The target was the ATP synthase F1 subunit delta of Paracholeplasma, or possibly one domain of it: MSSLSYQYAEALYALAVEQKQTDAMVSELKQFISQYHGQLESLLNHPKVSTSDKKSLISGLNLNPLMVHFLYVLIDNQRLMEVHAILNSYQTLLDQQHQVLRAKVYSNKPLSKTELEGIKVALQTKLNRTAHLENVIDPTIVGGIKIAYEGNVVDHTINQFIASLSETLKA

The starting binder was a 115-residue nanobody (VHH), numbered here sequentially along its chain: QVQLVESGGGLVQAGGSLRLSCAASGFNFSGLVRYWYRQAPGKEREWVAAILPSSGFTEYADSVKGRFTISRDNAKNTVYLQMNSLKPEDTAVYYCYVFNGRQYWGQGTQVTVSA

Co-folded model of the target and the binder:
Amino acid sequence: MSSLSYQYAEALYALAVEQKQTDAMVSELKQFISQYHGQLESLLNHPKVSTSDKKSLISGLNLNPLMVHFLYVLIDNQRLMEVHAILNSYQTLLDQQHQVLRAKVYSNKPLSKTELEGIKVALQTKLNRTAHLENVIDPTIVGGIKIAYEGNVVDHTINQFIASLSETLKA
Amino acid sequence: QVQLVESGGGLVQAGGSLRLSCAASGFNFSGLVRYWYRQAPGKEREWVAAILPSSGFTEYADSVKGRFTISRDNAKNTVYLQMNSLKPEDTAVYYCYVFNGRQYWGQGTQVTVSA
Repeated sequence: MSSLSYQYAEALYALAVEQKQTDAMVSELKQFISQYHGQLESLLNHPKVSTSDKKSLISGLNLNPLMVHFLYVLIDNQRLMEVHAILNSYQTLLDQQHQVLRAKVYSNKPLSKTELEGIKVALQTKLNRTAHLENVIDPTIVGGIKIAYEGNVVDHTINQFIASLSETLKA
Repeated sequence: QVQLVESGGGLVQAGGSLRLSCAASGFNFSGLVRYWYRQAPGKEREWVAAILPSSGFTEYADSVKGRFTISRDNAKNTVYLQMNSLKPEDTAVYYCYVFNGRQYWGQGTQVTVSA
């Protein structure tokens, strides 16, 4: 696998995580690849077919808008032929997901670096997994934070979570 | 109302020629990939030709290369299929097709090529 194909897969993965579509993007990418043969493949790789025309072909495939946008990026960078390697790298990123917990921390205003690190350590200790946090600003949050991961939602004040961290570290 | 209307089909002897037309109404399809498909009796609908919107680049099914020519007149919102050296195997209903948020098919025009 080339490091470039992995970089594209990472970019797609990051966007899919943000939109809660990681499984859907695997399916969309496989759906595109299943069509990527014959006359369609010939046109999409043809040196005399403009990027604008290649994008017109892609828009006609009735794919998810995120996948359409990603394929446009591949066309602009002349990397559409890498799509099989990109799928393989994306599958690898999904497999590694089992070892990394991704959590969103909703708060009324931006959390400090120290607050986020404290939340991360506490979550990692509680669940015995490596965690990555994204701070999401939600003006509807009144006092404290919401932590969402894998279909769970936990309401905390920041002080309660930090206190939980202090307890864990003393043990 | 969005419509695609094909015309120009008919009965022709082998070796003859026909020119099919497809006019769009209710929208301008000059910015879309425009396709011709055909469906012979008892067969799946198959791709015949396409013309790409920016460059006017054309591509054909292997079975019609060198005999059929797709062309466009964007001012008339129309796409054409010139069919030369027709064979009995070309007998089918011919369809105009575009994708514009959803699939749009014409009603089709019958082409019959007698031996």

The site comprised the target's helical residues Q39, S42, L43, S52, D53, S56, L57, S59, G60 and L61, together with its loop residues H46, K48, V49, S50 and N62. The binder initially met it through V33 in CDR1, framework residue W47, several CDR2 residues between L52 and E59, and F99 in CDR3. All structures and binding outcomes described here were computed, and none was measured. Each mutant was built on and compared with the reference, meaning the best design up to that point.

## Mutant 1: F99L

In the binder's CDR3, F99 lay against target residues S59, G60 and N62. With F99L, predicted binding deteriorated relative to the starting design, and no reliable pose emerged. In this background, leucine may have covered that shallow patch less well than a flat ring.

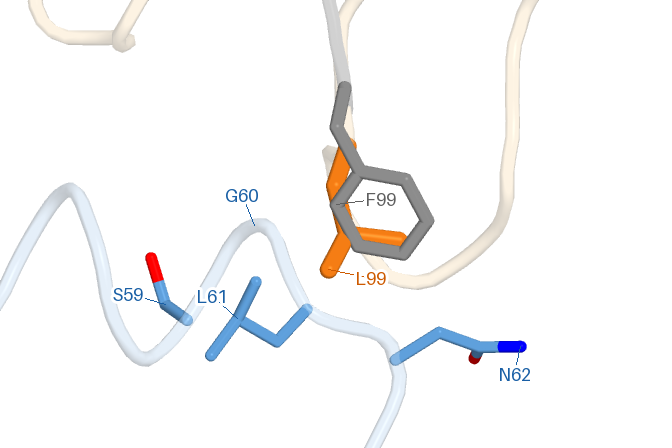
F99L beside target S59, G60, L61 and N62, with the old side chain in gray, the new one in orange and the target's residues in blue. These views use one predicted model apiece and draw its polar contacts as dashes; the text follows the consensus of the predictions, so the two can differ.

## Mutant 2: L52T+S54G

In CDR2, binder L52 packed against target V49, D53 and L57, while binder S54 made a backbone hydrogen bond to target D53. The L52T+S54G mutant was predicted to engage the target far less strongly than the reference and could not be placed with confidence. Reduced nonpolar bulk or a more flexible loop could have been responsible.

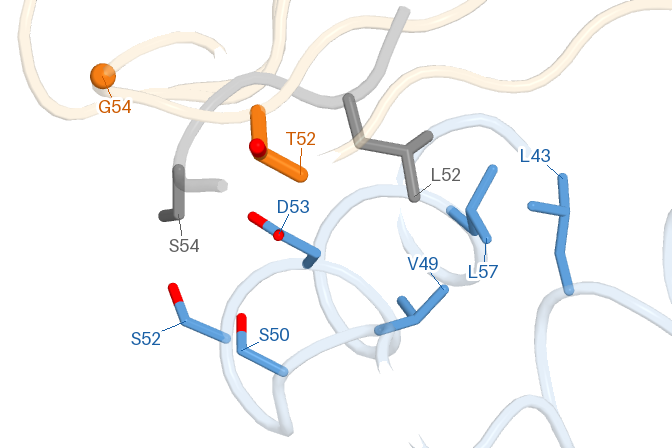
L52T+S54G with target L43, V49, S50, S52, D53 and L57.

## Mutant 3: E59P+F99M

Binder E59, in CDR2, rested on target Q39 and L43, and binder F99 on the patch around target G60. With E59P+F99M, the binder appeared in the model to bind much less tightly, and its position was uncertain. Proline might have distorted the backbone, and methionine lacked the ring, but their effects could not be separated.

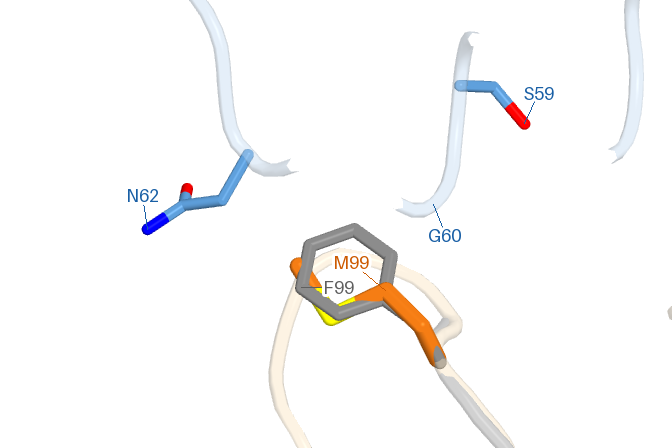
F99M near target S59, G60 and N62, with the mutant laid onto the earlier design's pose.

## Mutant 4: V33E+F57V

Binder V33 contacted target S56 and L57, and binder F57, in CDR2, contacted target L43, H46 and V49. Judged against the reference, the predicted hold of V33E+F57V was far looser. No dependable pose was found. Placing a charge against a leucine and removing an aromatic ring were both plausible causes.

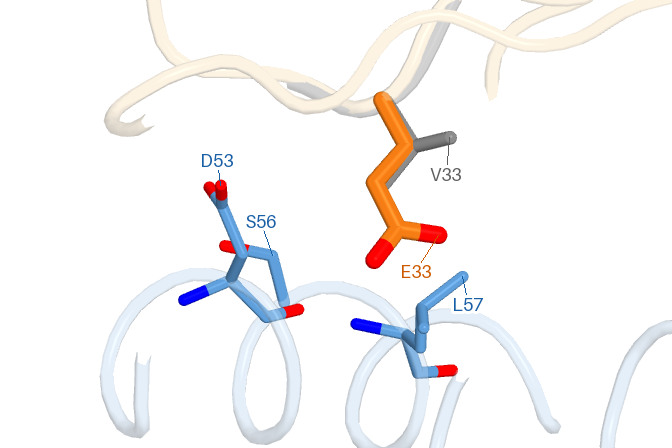
V33E near target D53, S56 and L57, with the mutant laid onto the earlier design's pose.

## Mutant 5: V33P+F99L

This mutant altered binder V33, which sat on target S56 and L57, and binder F99, which sat on target S59, G60 and N62. Introducing V33P+F99L improved predicted binding, and the mutant became the reference.

Binder P33 kept the valine's partners, L99 now packed against target G60 and L61, and binder G101 gained a backbone-to-backbone hydrogen bond with target G60. Because F99L alone had been unfavorable, the comparison with mutant 1 pointed to the proline, at least alongside L99. Its ring may have stiffened CDR1 while preserving a compact nonpolar contact.

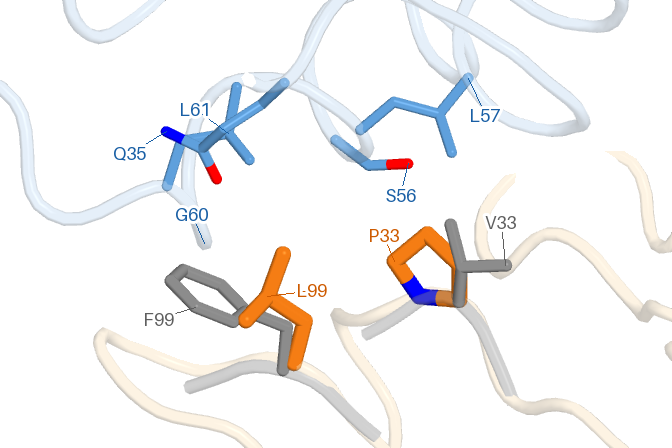
V33P+F99L with target Q35, S56, L57, G60 and L61, with the old binder laid onto the new pose.

## Mutant 6: L99G

L99G removed the binder side chain that lay against target G60 and L61. The mutant's predicted grip was about as tight as before, and the reference was retained. Glycine only grazed target G60, which suggested that the leucine's packing contributed little once binder P33 was present.

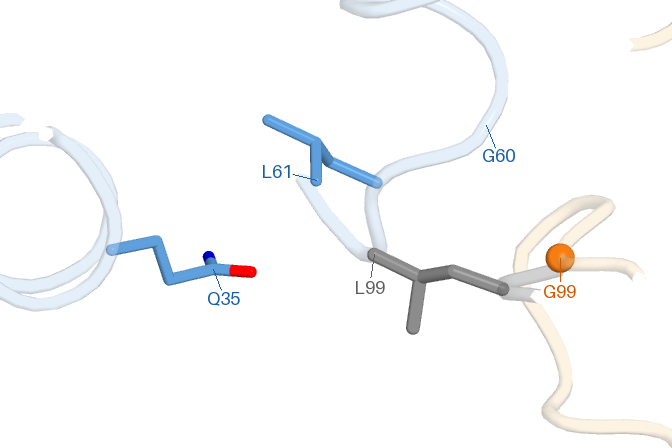
L99G with target Q35, G60 and L61.

## Mutant 7: F57S

In the reference, binder F57 lay along the target loop formed by H46, K48 and V49. With F57S, computed binding deteriorated sharply, and the complex had no well-defined arrangement. A small polar side chain probably could not replace the broad surface that the ring offered to histidine, valine and the aliphatic part of lysine.

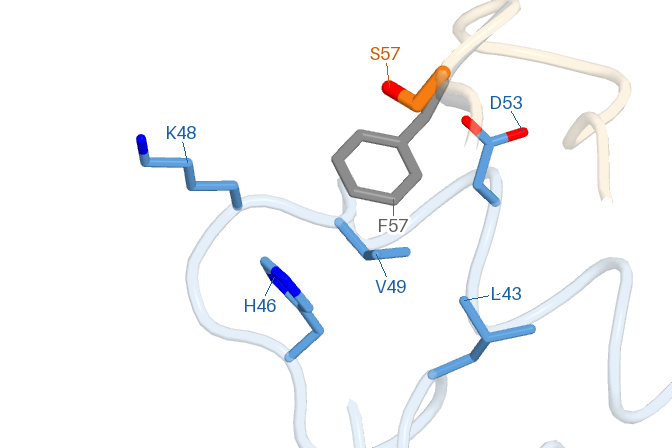
F57S near target L43, H46, K48, V49 and D53, with the mutant laid onto the earlier design's pose.

## Mutant 8: L52N

Binder L52 bridged target V49 and L57 and also touched target D53. The L52N mutant was predicted to engage the target much less strongly than the reference, and it yielded no trustworthy pose. Asparagine is close to leucine in size, so the likelier problem was a polar amide between hydrophobic side chains.

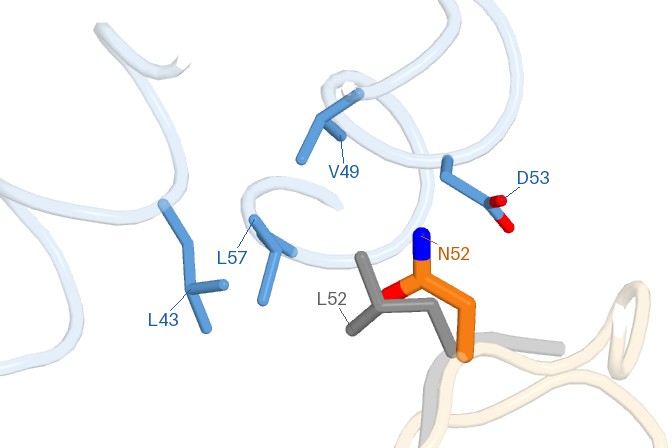
L52N near target L43, V49, D53 and L57, with the mutant laid onto the earlier design's pose.

## Mutant 9: L52N+E59Q

L52N, facing target V49, D53 and L57, was next combined with E59Q, which neutralized a binder glutamate resting on target L43. The modelled binder appeared to bind far less tightly, and its placement was unresolved. L52N alone had already caused a large loss, so the result showed only that E59Q did not rescue it.

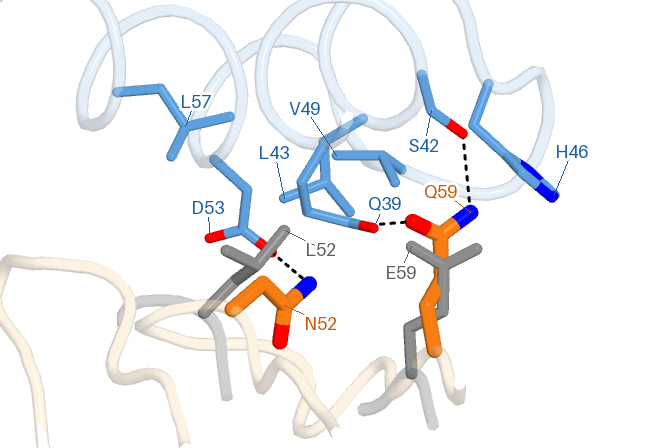
L52N+E59Q with target Q39, S42, L43, H46, V49, D53 and L57.

## Mutant 10: P53G+S55R

In CDR2, binder P53 packed against target S56, and binder S55 hydrogen-bonded to target D53 through both backbone and side chain. Against the reference, the predicted hold of P53G+S55R was much looser, with no credible pose. Glycine may have relaxed the turn, or arginine may have been too long for the close approach to the aspartate, despite its complementary charge.

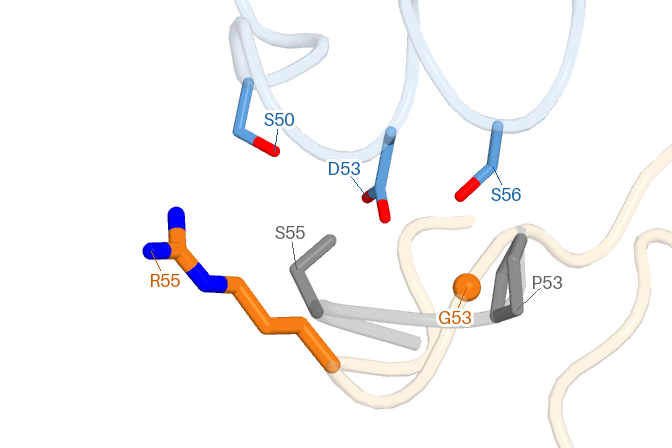
P53G+S55R with target S50, D53 and S56.

## Mutant 11: F57I

F57I placed a branched aliphatic side chain where the binder's ring met target H46, K48 and V49. The result was a steep decline in predicted binding, and the mutant could not be positioned reliably. Hydrophobicity alone seemed insufficient, perhaps because isoleucine lacks the reach and flat face of phenylalanine.

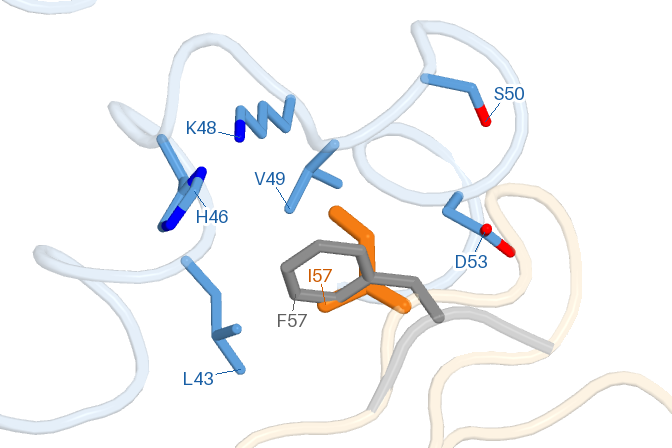
F57I near target L43, H46, K48, V49, S50 and D53, with the mutant laid onto the earlier design's pose.

## Mutant 12: L52T

L52T was now made alone, at the binder position that touched target V49, D53 and L57. Its computed grip was far looser than before, and no convincing pose was obtained. Threonine is shorter and more polar than leucine, and like asparagine it probably served this nonpolar patch poorly. This mutation might therefore have accounted for mutant 2 without any contribution from S54G.

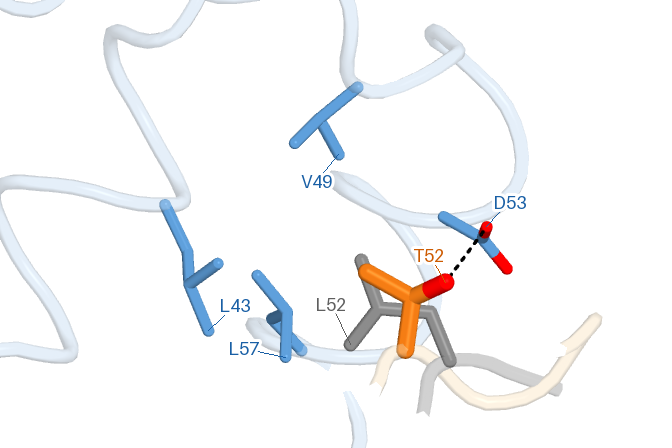
L52T with target L43, V49, D53 and L57.

## Mutant 13: P33S

Binder P33, in CDR1, sat against target S56 and L57. With P33S, predicted binding deteriorated greatly, leaving the binding mode uncertain. Serine would have released the backbone constraint and brought a hydroxyl close to the target leucine, and either change could have been costly.

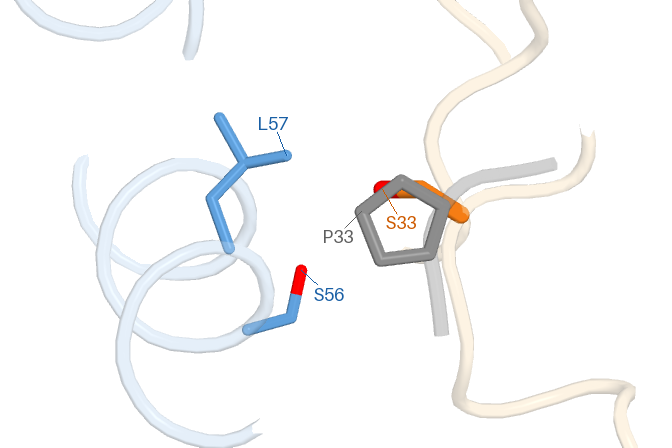
P33S with target S56 and L57.

## Mutant 14: L32Q+S55K

Binder L32, in CDR1, only brushed target S56, S59 and G60, whereas binder S55 was hydrogen-bonded to target D53. The L32Q+S55K mutant was predicted to engage the target less strongly than the reference.

Binder Q32 made no persistent contact, and K55 kept the backbone bond to target D53 but lost the side-chain bond. That loss was a plausible cause, although a contribution from L32Q could not be excluded.

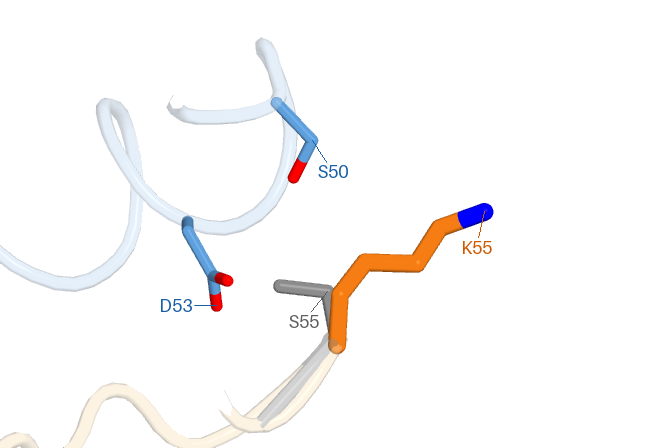
S55K with target S50 and D53.

## Mutant 15: S55T

S55T added a methyl group to the binder serine whose backbone and hydroxyl both bonded to target D53. The binder appeared in the model to bind more tightly, and T55 was carried forward with P33 and L99 in the new reference.

Threonine preserved the serine's hydrogen bonds, so the contacts did not explain the gain. Its branched side chain may have held the hydroxyl more steadily toward the aspartate.

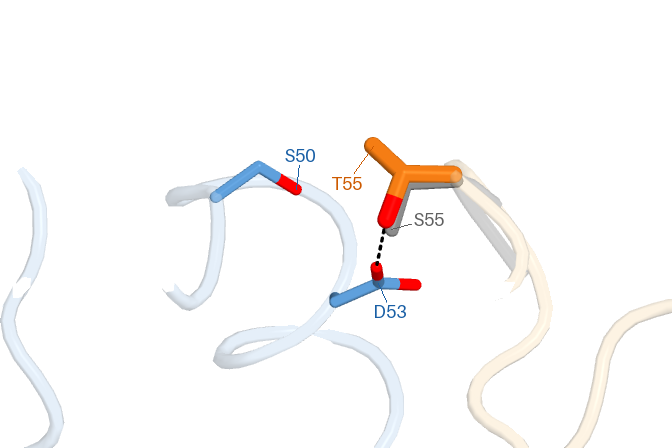
S55T with target S50 and D53.

## Mutant 16: P33G

P33G removed the binder ring that packed against target S56 and L57. Judged against the reference, the mutant's predicted hold was looser.

Glycine scarcely reached target L57, and the interface shifted. Binder Y35 gained packing against target L43, binder S54 a hydrogen bond to target S56, and binder T55 packing against target D53. Meanwhile, binder F57 lost its contact with target L43, and binder L99 its contact with target G60. The new contacts apparently did not make up for these losses and for the proline's packing and rigidity.

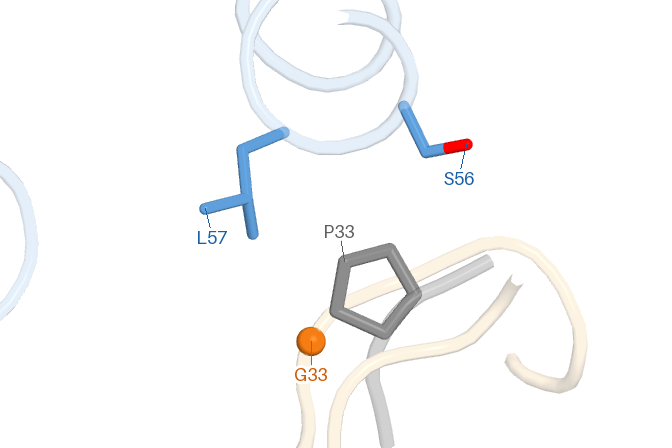
P33G with target S56 and L57.

## Mutant 17: F57L

Binder F57 contacted target L43, H46, K48 and V49 in the current reference. Introducing F57L brought a large decline in predicted binding, and no pose could be assigned with confidence. Leucine thus followed serine and isoleucine, supporting the inference that this part of the target favored a broad aromatic side chain.

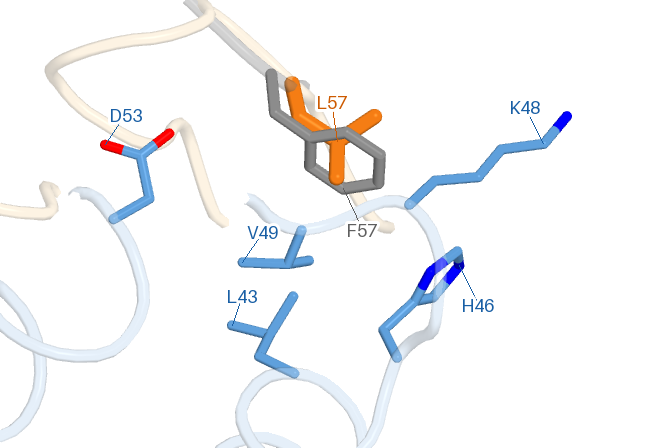
F57L near target L43, H46, K48, V49 and D53, with the mutant laid onto the earlier design's pose.

## Mutant 18: L32R

Binder L32 made only glancing contact with target S59 in the reference. With L32R, the predicted grip was tighter than before, and the mutation was retained.

Arginine formed hydrogen bonds to the backbone of target S56 and to target S59. Its length and donor-rich guanidinium group probably let it reach polar partners that leucine could not bond to and that glutamine, in mutant 14, had not engaged.

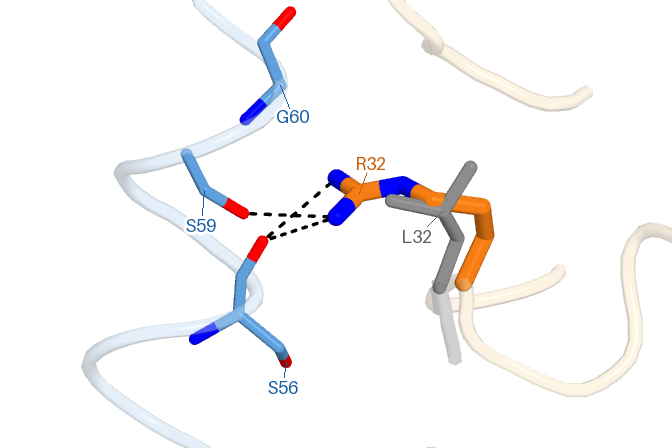
L32R with target S56, S59 and G60.

## The final design and the target's preferences

The best design overall carried L32R+V33P+S55T+F99L: QVQLVESGGGLVQAGGSLRLSCAASGFNFSGRPRYWYRQAPGKEREWVAAILPSTGFTEYADSVKGRFTISRDNAKNTVYLQMNSLKPEDTAVYYCYVLNGRQYWGQGTQVTVSA

It was predicted to bind far better than the starting design, although its modelled interface was only moderately confident.

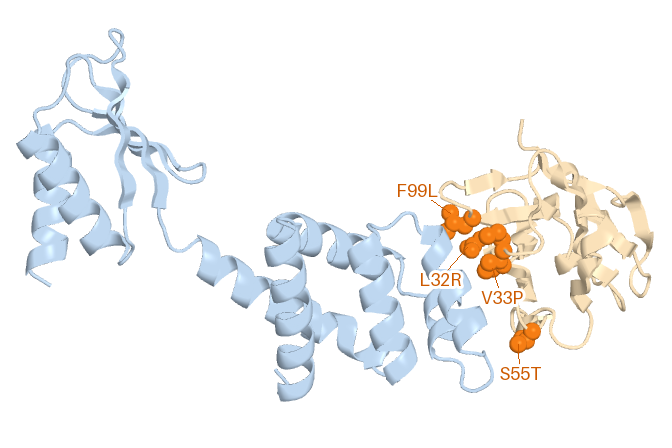
The whole final complex, with the target in pale blue, the binder in pale orange and the side chains that differ from the start as orange spheres.

The predictions favored an interface built around CDR2. They called for leucine at binder position 52, against target V49 and L57, and phenylalanine at binder position 57, along target H46, K48 and V49. Target D53 was best served by a small hydroxyl-bearing residue at binder position 55, preferably threonine, alongside hydrogen bonds from binder S54, which also bonded to target S52 in the final design. In CDR1, they favored proline at position 33, against target S56 and L57, and arginine at position 32, reaching target S56 and S59.

In CDR3, binder G101 bonded backbone to backbone with target G60, while position 99 accepted leucine or glycine once P33 was in place. Binder P53, S54 and E59 were changed only in pairs, and W47, against target Q39, was never changed, so their individual importance remained open.

The predictions argued against polar residues at binder position 52, smaller non-aromatic residues at 57, and serine or glycine at 33. Less certainly, since they appeared only in double mutants, they also disfavored long basic side chains at binder position 55, even beside the target's aspartate.